# Fitting a minibinder to an Aminobacterium cytidylyltransferase

## The starting interface

The starting design was a 78-residue minibinder that laid its second strand against an acylneuraminate cytidylyltransferase family protein from Aminobacterium. All structures and binding effects described here were computed, and none was measured.

Target sequence, possibly one domain of the protein: MNCVAVIPARGGSKGVHRKNMRMLNGRPLVGWTIDAALKSKYITHCVLSTDDDEIAEYGRSWGIDIVVRPSYLAEDTTPTAPVVSHVIESLGTDYQGNYEIVLLQPTSPLRTFRQIDECISETRARRMECAVSLTETDHTPYKTLVEEKGKLLPLMGQEYFEMPRQKLPKTWRINGAIYYVNVALFLKTCKFVNFPFYPYIMGETSSIDIDNEFDLAYAEFLFSQLGKTDD

Starting binder: MKLVDLLAELLEKLPEGIKLSVKVIDSEGRHFQFWLDKKKKGRTIKQVKEKNPELGKKKVKKVEVDPENPNIVYVYLE

Structure prediction before any mutation:
């Protein structure tokens, strides 16, 4: 079974200048995701989608294929589905038939190849066509308010504000670290989250998402702890 | 045998319509992946010579075919 890893890495960024090329524990941010993808025993082809020449050259140093995306697919507001559709189109008819896509975002540098392999193997064993990585929420949405036209309203309902935590439903969030989908399903729905999906649970540490300088500093600290117990 | 020579040999022997994932691990544990496709002959070899010349010159220590997927080959370098 062909399993194609898609790593979207645009040159522009918010919060952190040149985020994907920003050094983290001696390696560019995007490099951690490339390394995880290449260590996977299930990923047969790794593709880096970028609009940026420096990121493209970095990807080539790993031997992987580069799909150069047009600038209109590299804007701050560009949804991820069109980017992956562009990769599928670039792969052409040589990938006709049934293969799998694993979307791996560089902003999850602590997601490991073992987690990728575990997610893929468990999803295949259940004969499911879709998996999404999740982590437990740190703040229940049941005690969350939403602002509308200058007013604060309960997101879920006022009746939840006074409930003890033990009586509230357990909640999970999509952490963005792993999306796994059969290509035919993706082409049909244009979505990475399709019900039913296999919920692949990840811990809070491996779920860190890089949005700002603090996230990078925290990731650097976490890597320093791993370096004492891993390669 | 040098990595670039192995890649050329694998490409030459690769049947039409078969694509080969060559996963390369160097002596420091760094991972690389090259994609061989007979229809795109020479592209990967050219890329290795231009973008990974020092890697391409390293000697092959061991070659293993994945036991579950014959289209995956692991190449360990010295």
């Amino acid at each position: 079974m062909n399993c194609v890893a898609v790593i979207p890495a645009r040159g522009g960024s918010k919060g952190v200048h040149r985020k994907n090329m920003r050094m983290l524990n001696g390696r560019p941010l995007v490099g951690w995701t490339i390394d995880a993808a290449l260590k996977s025993k299930y990923i047969t082809h790794c593709v880096l989608s970028t609009d940026d020449d420096e990121i493209a050259e970095y990807g080539r140093s790993w031997g992987i294929d580069i799909v150069v995306r047009p600038s209109y697919l590299a804007e701050d507001t560009t949804p991820t589905a069109p980017v992956v559709s562009h990769v599928i189109e670039s792969l052409g008819t040589d990938y006709q038939g049934n293969y799998e896509i694993v979307l791996l975002q560089p902003t999850s540098p602590l997601r490991t190849f073992r987690q990728i392999d575990e997610c893929i193997s468990e999803t295949r064993a259940r004969r499911m066509e879709c998996a999404v990585s999740l982590t437990e929420t740190d703040h229940t949405p049941y005690k969350t308010l939403v602002e509308e036209k200058g007013k604060l309203l309960p997101l879920m309902g006022q009746e939840y504000f006074e409930m003890p935590r033990q009586k509230l439903p357990k909640t999970w969030r999509i952490n963005g670290a792993i999306y796994y989908v059969n290509v035919a399903l993706f082409l049909k729905t244009c979505k990475f989250v399709n019900f039913p999906f296999y919920p692949y649970i990840m811990g809070e540490t491996s779920s860190i998402d890089i949005d700002n300088e603090f996230d990078l500093a925290y990731a650097e600290f976490l890597f320093s702890q791993l370096g004492k117990t891993d390669d | 045998m040098k990595l670039v020579d192995l890649l050329a040999e694998l490409l030459e022997k690769l049947p039409e319509g078969i694509k080969l994932s060559v996963k390369v691990i160097d002596s420091e544990g760094r991972h690389f992946q090259f994609w061989l496709d007979k229809k795109k002959k020479g592209r990967t070899i050219k890329q290795v010579k231009e973008k990974n010349p020092e890697l391409g010159k390293k000697k092959v220590k061991k070659v293993e075919v994945d036991p579950e997927n014959p289209n995956i080959v692991y190449v360990y370098l010295e």

Residues below belong to the binder unless marked as the target's. The second strand, from His31 to Trp35, ran across target Leu38, Thr44, His45, Trp62 and Gly63. The first strand hydrogen-bonded to the target backbone through Ser21 and Lys23. Lys39 and Lys40, in a loop, paired with target Asp94, while Lys51, on a helix, paired with target Glu57.

Each round made one or two swaps in the reference, the best design up to that point.

## The two strands and the lysine loop

Round 1 changed Phe34 to Ile and Lys40 to Arg. The phenylalanine had rested on target Gly63, and the lysine had formed a salt bridge with target Asp94. The pair was expected to reduce affinity and was dropped. Ile34 found no stable contact, and Arg40 only grazed the aspartate. A flat ring may cover a glycine better than a branched side chain does, but either swap could have been responsible.

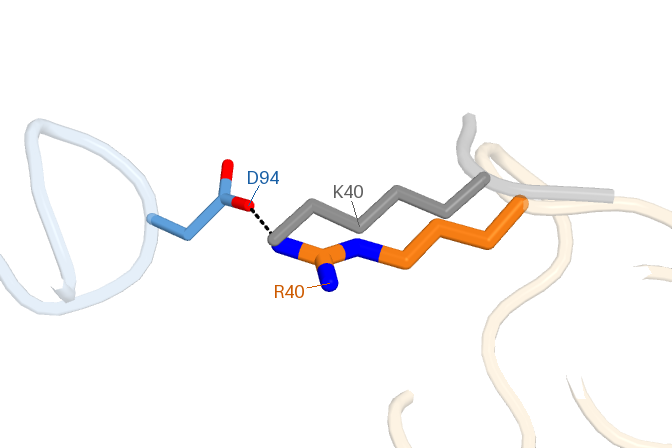
Lys40 to Arg near target Asp94, with the old side chain gray, the new one orange and target residues blue. Only one of the repeated predictions is pictured each time, with dashes for its possible hydrogen bonds; a bond that most other predictions lack is treated as absent in the text.

Round 2 swapped Phe32 to Leu, replacing a ring that lay against target Trp62. The variant scored far below the reference and could not be placed on the target with confidence. Leucine is hydrophobic too, so the size and shape of the ring probably mattered.

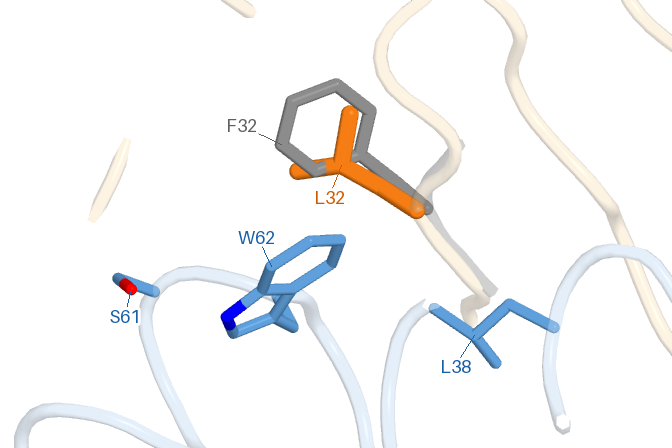
Phe32 to Leu beside target Leu38, Ser61 and Trp62.

Round 3 combined Ser21 to Asn with Lys23 to Glu. The serine had touched target Thr44 and bonded to its backbone, and the lysine had bonded to the backbone of target Ser40 and Ile43. Predicted affinity fell sharply, and no reliable binding mode emerged. Glutamate cannot donate hydrogen bonds to carbonyl oxygens as lysine can, a plausible cause, although Asn21 may have contributed.

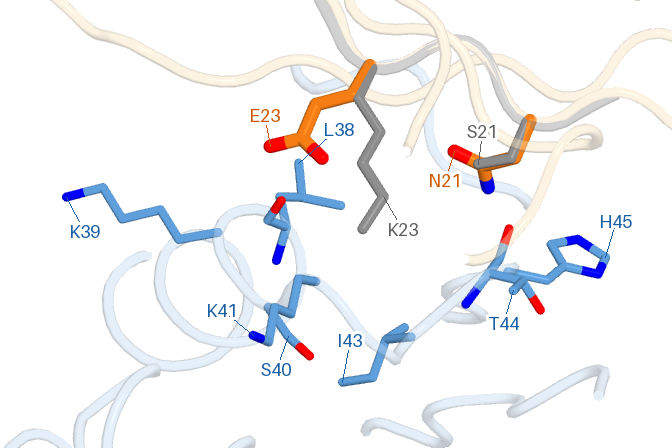
Ser21 to Asn and Lys23 to Glu, overlaid on the earlier pose, near target Ser40, Ile43 and Thr44.

In round 4, Lys23 to Leu and Phe32 to Trp altered both the bonds to the target backbone and the ring on target Trp62. A large loss of affinity was expected, and the binder's position was again uncertain. Leucine lacks a side-chain donor and tryptophan needs more room, so either could have upset the fit.

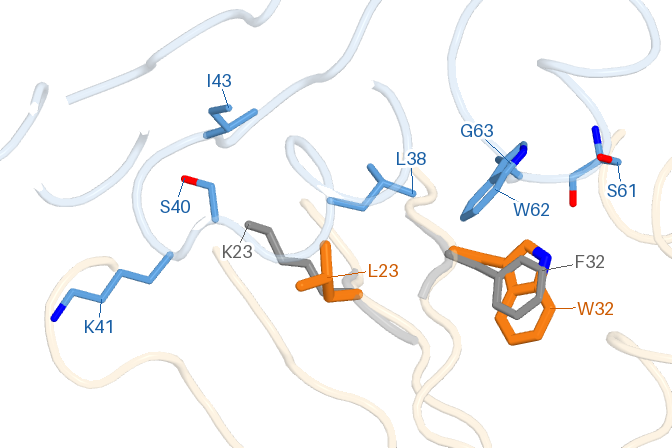
Lys23 to Leu and Phe32 to Trp, overlaid on the earlier pose, near target Ser40, Ile43 and Trp62.

Round 5 made the single swap Lys40 to Leu at the salt bridge with target Asp94. It scored below the reference. Leucine made no lasting contact, and although Lys19 now paired with the aspartate, that apparently did not make up for removing the loop's charge.

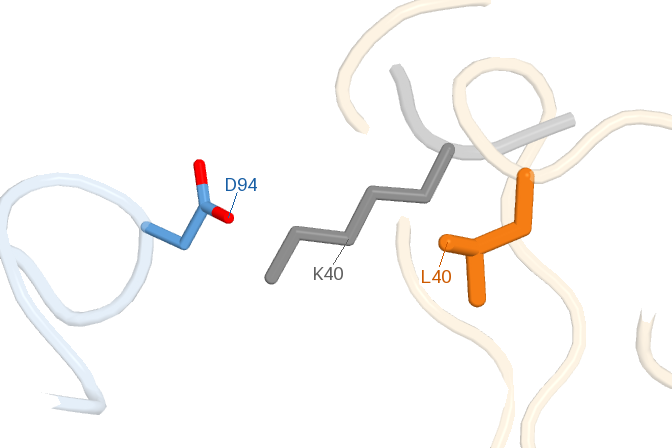
Lys40 to Leu near target Asp94.

Round 6 paired Lys23 to Asn, at the target's Ser40 and Ile43 backbone, with Gln33 to Met. The glutamine had touched target Leu38, bonded to the backbone of target Thr44 and Cys46, and paired main chain to main chain with target Trp62. The result scored far below the reference, with no dependable placement. Asparagine may be too short to replace lysine's bonds, but the two effects could not be separated.

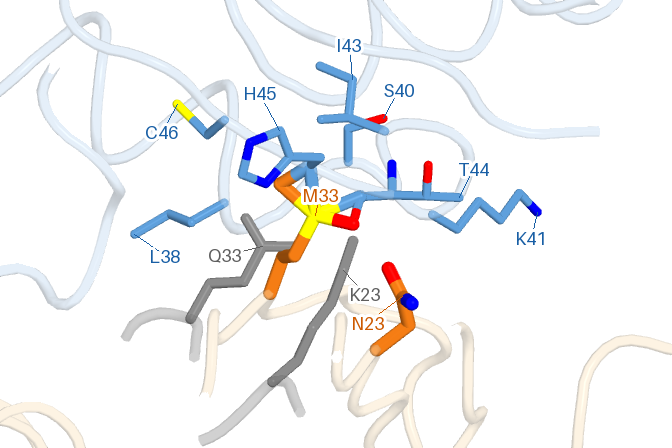
Lys23 to Asn and Gln33 to Met near target Leu38, Ser40, Ile43, Thr44 and Cys46.

## The helix contacts and the rim

Round 7 changed His31 to Tyr where it leaned on Leu38 and Lys39 of a target helix. The swap was expected to enhance affinity, and this variant became the reference. Tyrosine kept both partners, and Lys23 gained a bond to the backbone of target Leu38. The larger ring probably covered the leucine and the lysine's hydrocarbon stem more fully.

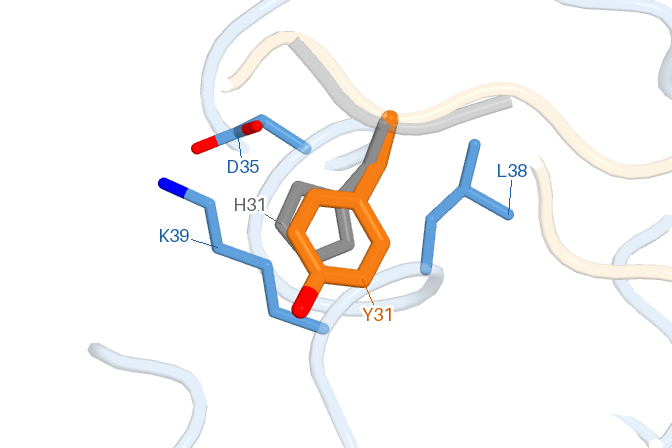
His31 to Tyr beside target Asp35, Leu38 and Lys39.

Round 8 swapped Arg30 to Met, at a position that only brushed target Ser61 and Trp62. It scored below the reference. Methionine settled on the tryptophan, Lys19 bonded to the backbone of target Asp94, and Arg43 paired with target Asp65. These added contacts did not explain the loss.

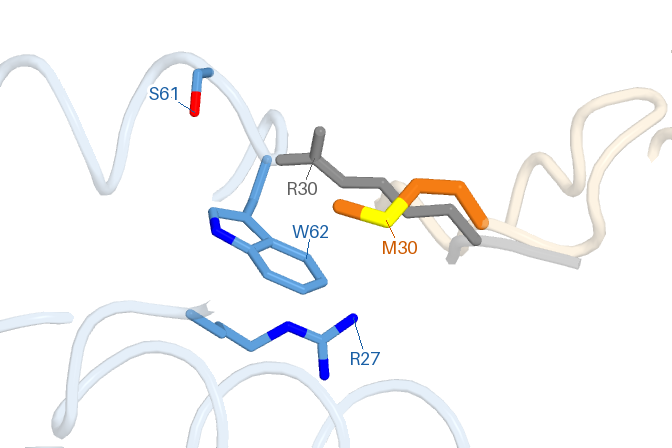
Arg30 to Met near target Arg27, Ser61 and Trp62.

Round 9 tried Tyr31 to Trp and Gln47 to Phe. The tyrosine had covered target Leu38 and Lys39, while the glutamine had hardly reached target Gly63 and Ile64. Together they were expected to reduce affinity greatly. Trp31 kept the same partners, Phe47 met target Arg60, and Lys39 gained a salt bridge with target Asp94. However, Lys51 left target Arg60, and Gln33 and Asn52 lost bonds to the backbone of target Cys46 and Ser61, respectively. The extra bulk of either ring may have displaced neighboring contacts.

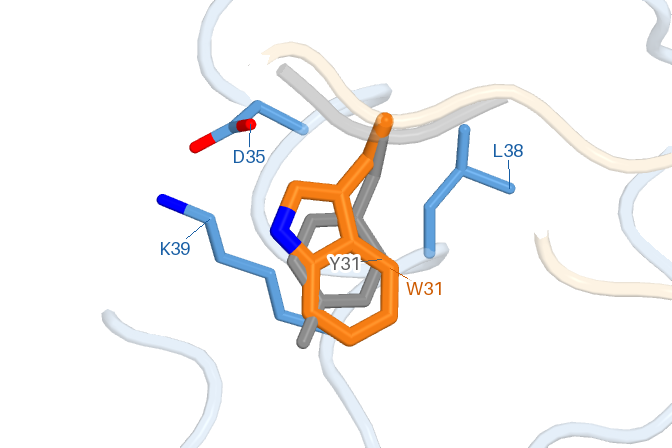
Tyr31 to Trp beside target Asp35, Leu38 and Lys39.

In round 10, Asn69 to Asp added a charge to a loop that skimmed target Met1 and Thr44. The variant scored below the reference. Those contacts stayed marginal and Lys19 gained a bond to the backbone of target Asp94, leaving no evident cause.

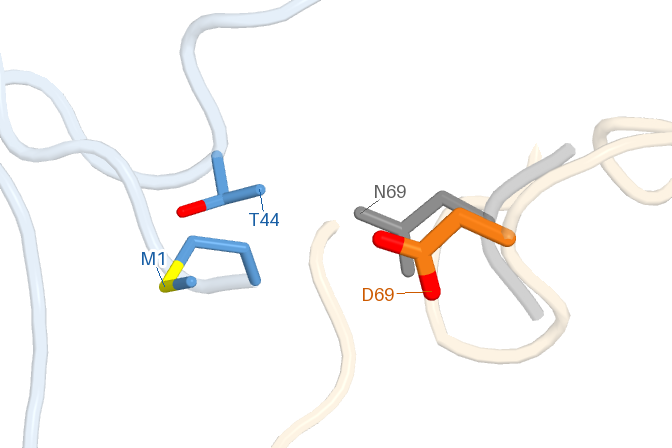
Asn69 to Asp near target Met1 and Thr44.

Round 11 changed Ile72 to Met on the fourth strand, against target Thr44. Predicted affinity was essentially unchanged, so the reference stayed. Methionine made the same contact, and Lys39 paired with target Asp94. Either hydrophobic side chain seemed adequate here.

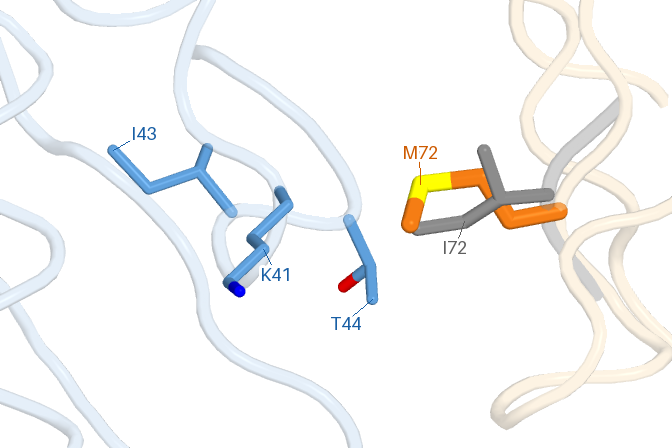
Ile72 to Met near target Lys41, Ile43 and Thr44.

## The middle of the second strand

Round 12 joined Gln33 to Met with Lys40 to Arg. In the reference, the glutamine touched target Leu38 and bonded to the backbone of target Thr44 and Cys46, while the lysine no longer had a consistent partner. The combination scored above the reference and replaced it. Met33 nestled against target Leu38, Ile43 and His45, keeping the main-chain bonds to target Trp62 and Ile64. Arg40 formed a salt bridge with target Asp65. Better nonpolar packing, the new charge pair or both could have helped.

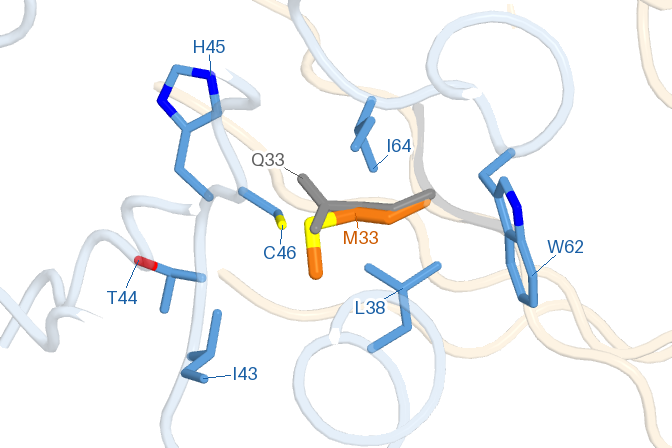
Gln33 to Met among target Leu38, Ile43, His45, Trp62 and Ile64.

Round 13 swapped Met33 to Thr, shortening the side chain that lay among target Leu38, Ile43 and His45. This was expected to reduce affinity severely. The binder adopted a different pose, in which Thr33 touched and hydrogen-bonded to target Leu38 and the main-chain pairing with target Trp62 and Ile64 was gone. A short, branched side chain probably could not fill the space that held the strand in place.

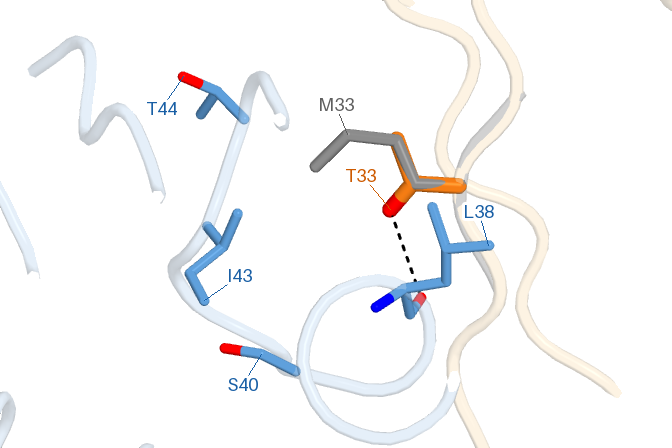
Met33 to Thr, with the old binder overlaid on the new pose, near target Leu38, Ser40, Ile43 and Thr44.

Round 14 made the swaps Phe34 to Tyr, over target Gly63, and Gly42 to Asp, at a helix position with no regular target contact. They were expected to enhance affinity, and both entered the reference. Tyr34 stayed on the glycine, and Asp42 remained clear of the target. Trp35 shifted from target Thr44 to Asp94, Asn52 met target Ser61, and Lys19 left target Tyr95. The gain may have come from this resettling, but could not be assigned to either swap.

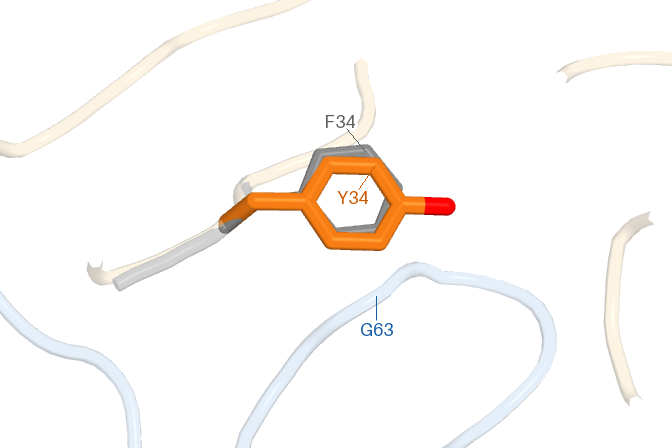
Phe34 to Tyr over target Gly63.

Round 15 reverted Met33 to Gln, removing the side chain that now touched target Leu38, Thr44 and His45. It scored below the reference. Glutamine kept the leucine contact and main-chain pairing and bonded to the backbone of target Cys46, while Gln47 bonded to that of target Gly63. This single swap suggested that methionine's broader packing was worth more than the added hydrogen bonds.

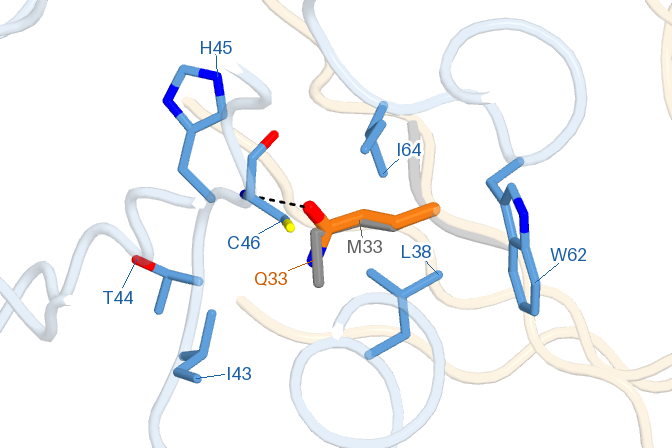
Met33 to Gln among target Leu38, Thr44, His45 and Cys46.

Round 16 combined Phe32 to Ile, on target Trp62, with Met33 to Asn, among target Leu38, Thr44 and His45. The variant scored far below the reference. Ile32 still touched the tryptophan, but Asn33 kept only the leucine contact and the main-chain bond to target Trp62. Trp35 returned from target Asp94 to Thr44, and Asn52 lost its packing on target Ser61. Two smaller side chains probably left the center underfilled.

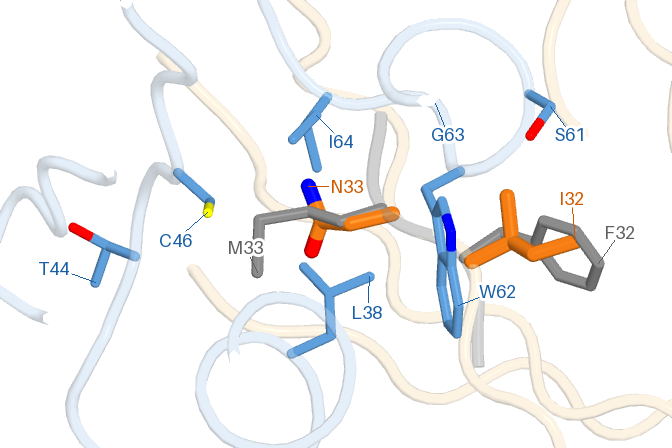
Phe32 to Ile and Met33 to Asn near target Leu38, Thr44, Trp62 and Ile64.

Round 17 changed Lys23 to Ile and Phe32 to Glu. The lysine had bonded to the backbone of target Leu38, Ser40 and Ile43, and the ring had lain on target Trp62. A steep drop in affinity was expected, and no trustworthy complex was obtained. Losing the donor and putting a charge against the tryptophan were both plausible causes.

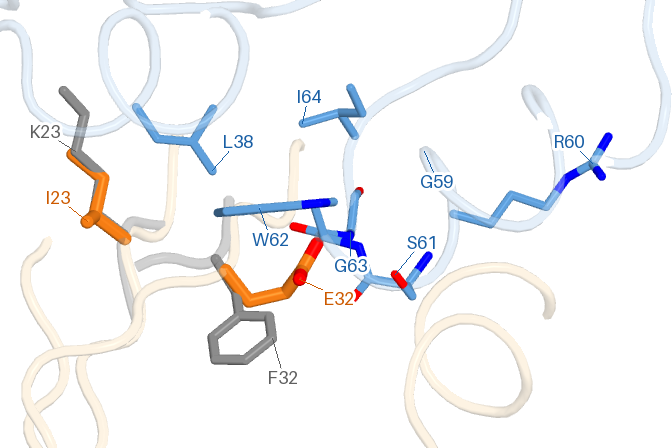
Lys23 to Ile and Phe32 to Glu, overlaid on the earlier pose, near target Leu38, Ser61 and Trp62.

## What the target wants

The best design was the reference from round 14, carrying Tyr31, Met33, Tyr34, Arg40 and Asp42. It scored far above the start, and its interface was predicted with confidence.

Final binder: MKLVDLLAELLEKLPEGIKLSVKVIDSEGRYFMYWLDKKRKDRTIKQVKEKNPELGKKKVKKVEVDPENPNIVYVYLE

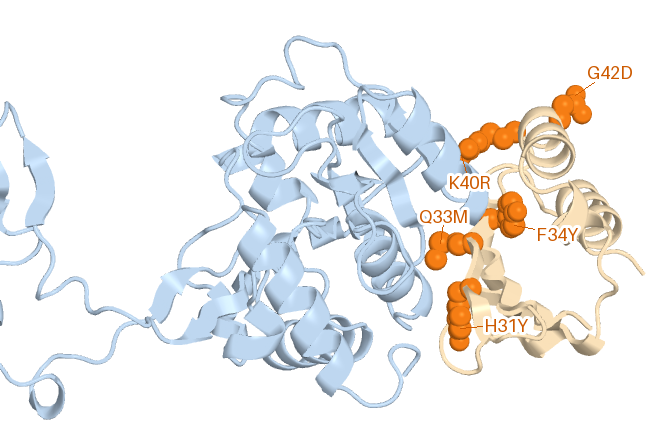
The final complex, with the target pale blue, the binder pale orange and side chains that differ from the start as orange spheres.

The predictions favored a strand paired with the backbone of target Trp62 and Ile64 and lined with large side chains. Tyrosine at 31 suited target Leu38 and Lys39, and phenylalanine at 32 suited target Trp62. Position 33 did best with a long, flexible, nonpolar methionine against target Leu38, Thr44 and His45. The best design also kept an aromatic ring at 34 over target Gly63, with Trp35 against target His45, Asp94 and Tyr95.

Around this core, the predictions favored keeping Lys23 as a long donor to the target backbone, though it was never swapped alone. Positive side chains at 39, 40 and 51 complemented target Asp94, Asp65 and Glu57, and position 72 accepted isoleucine or methionine.

They argued against replacing Phe32, putting short or polar residues at 33, and combining bulkier rings at 31 and 47. At the rim, they disfavored trading Arg30 or Lys40 for a hydrophobic residue, or making position 69 acidic, even when new contacts appeared.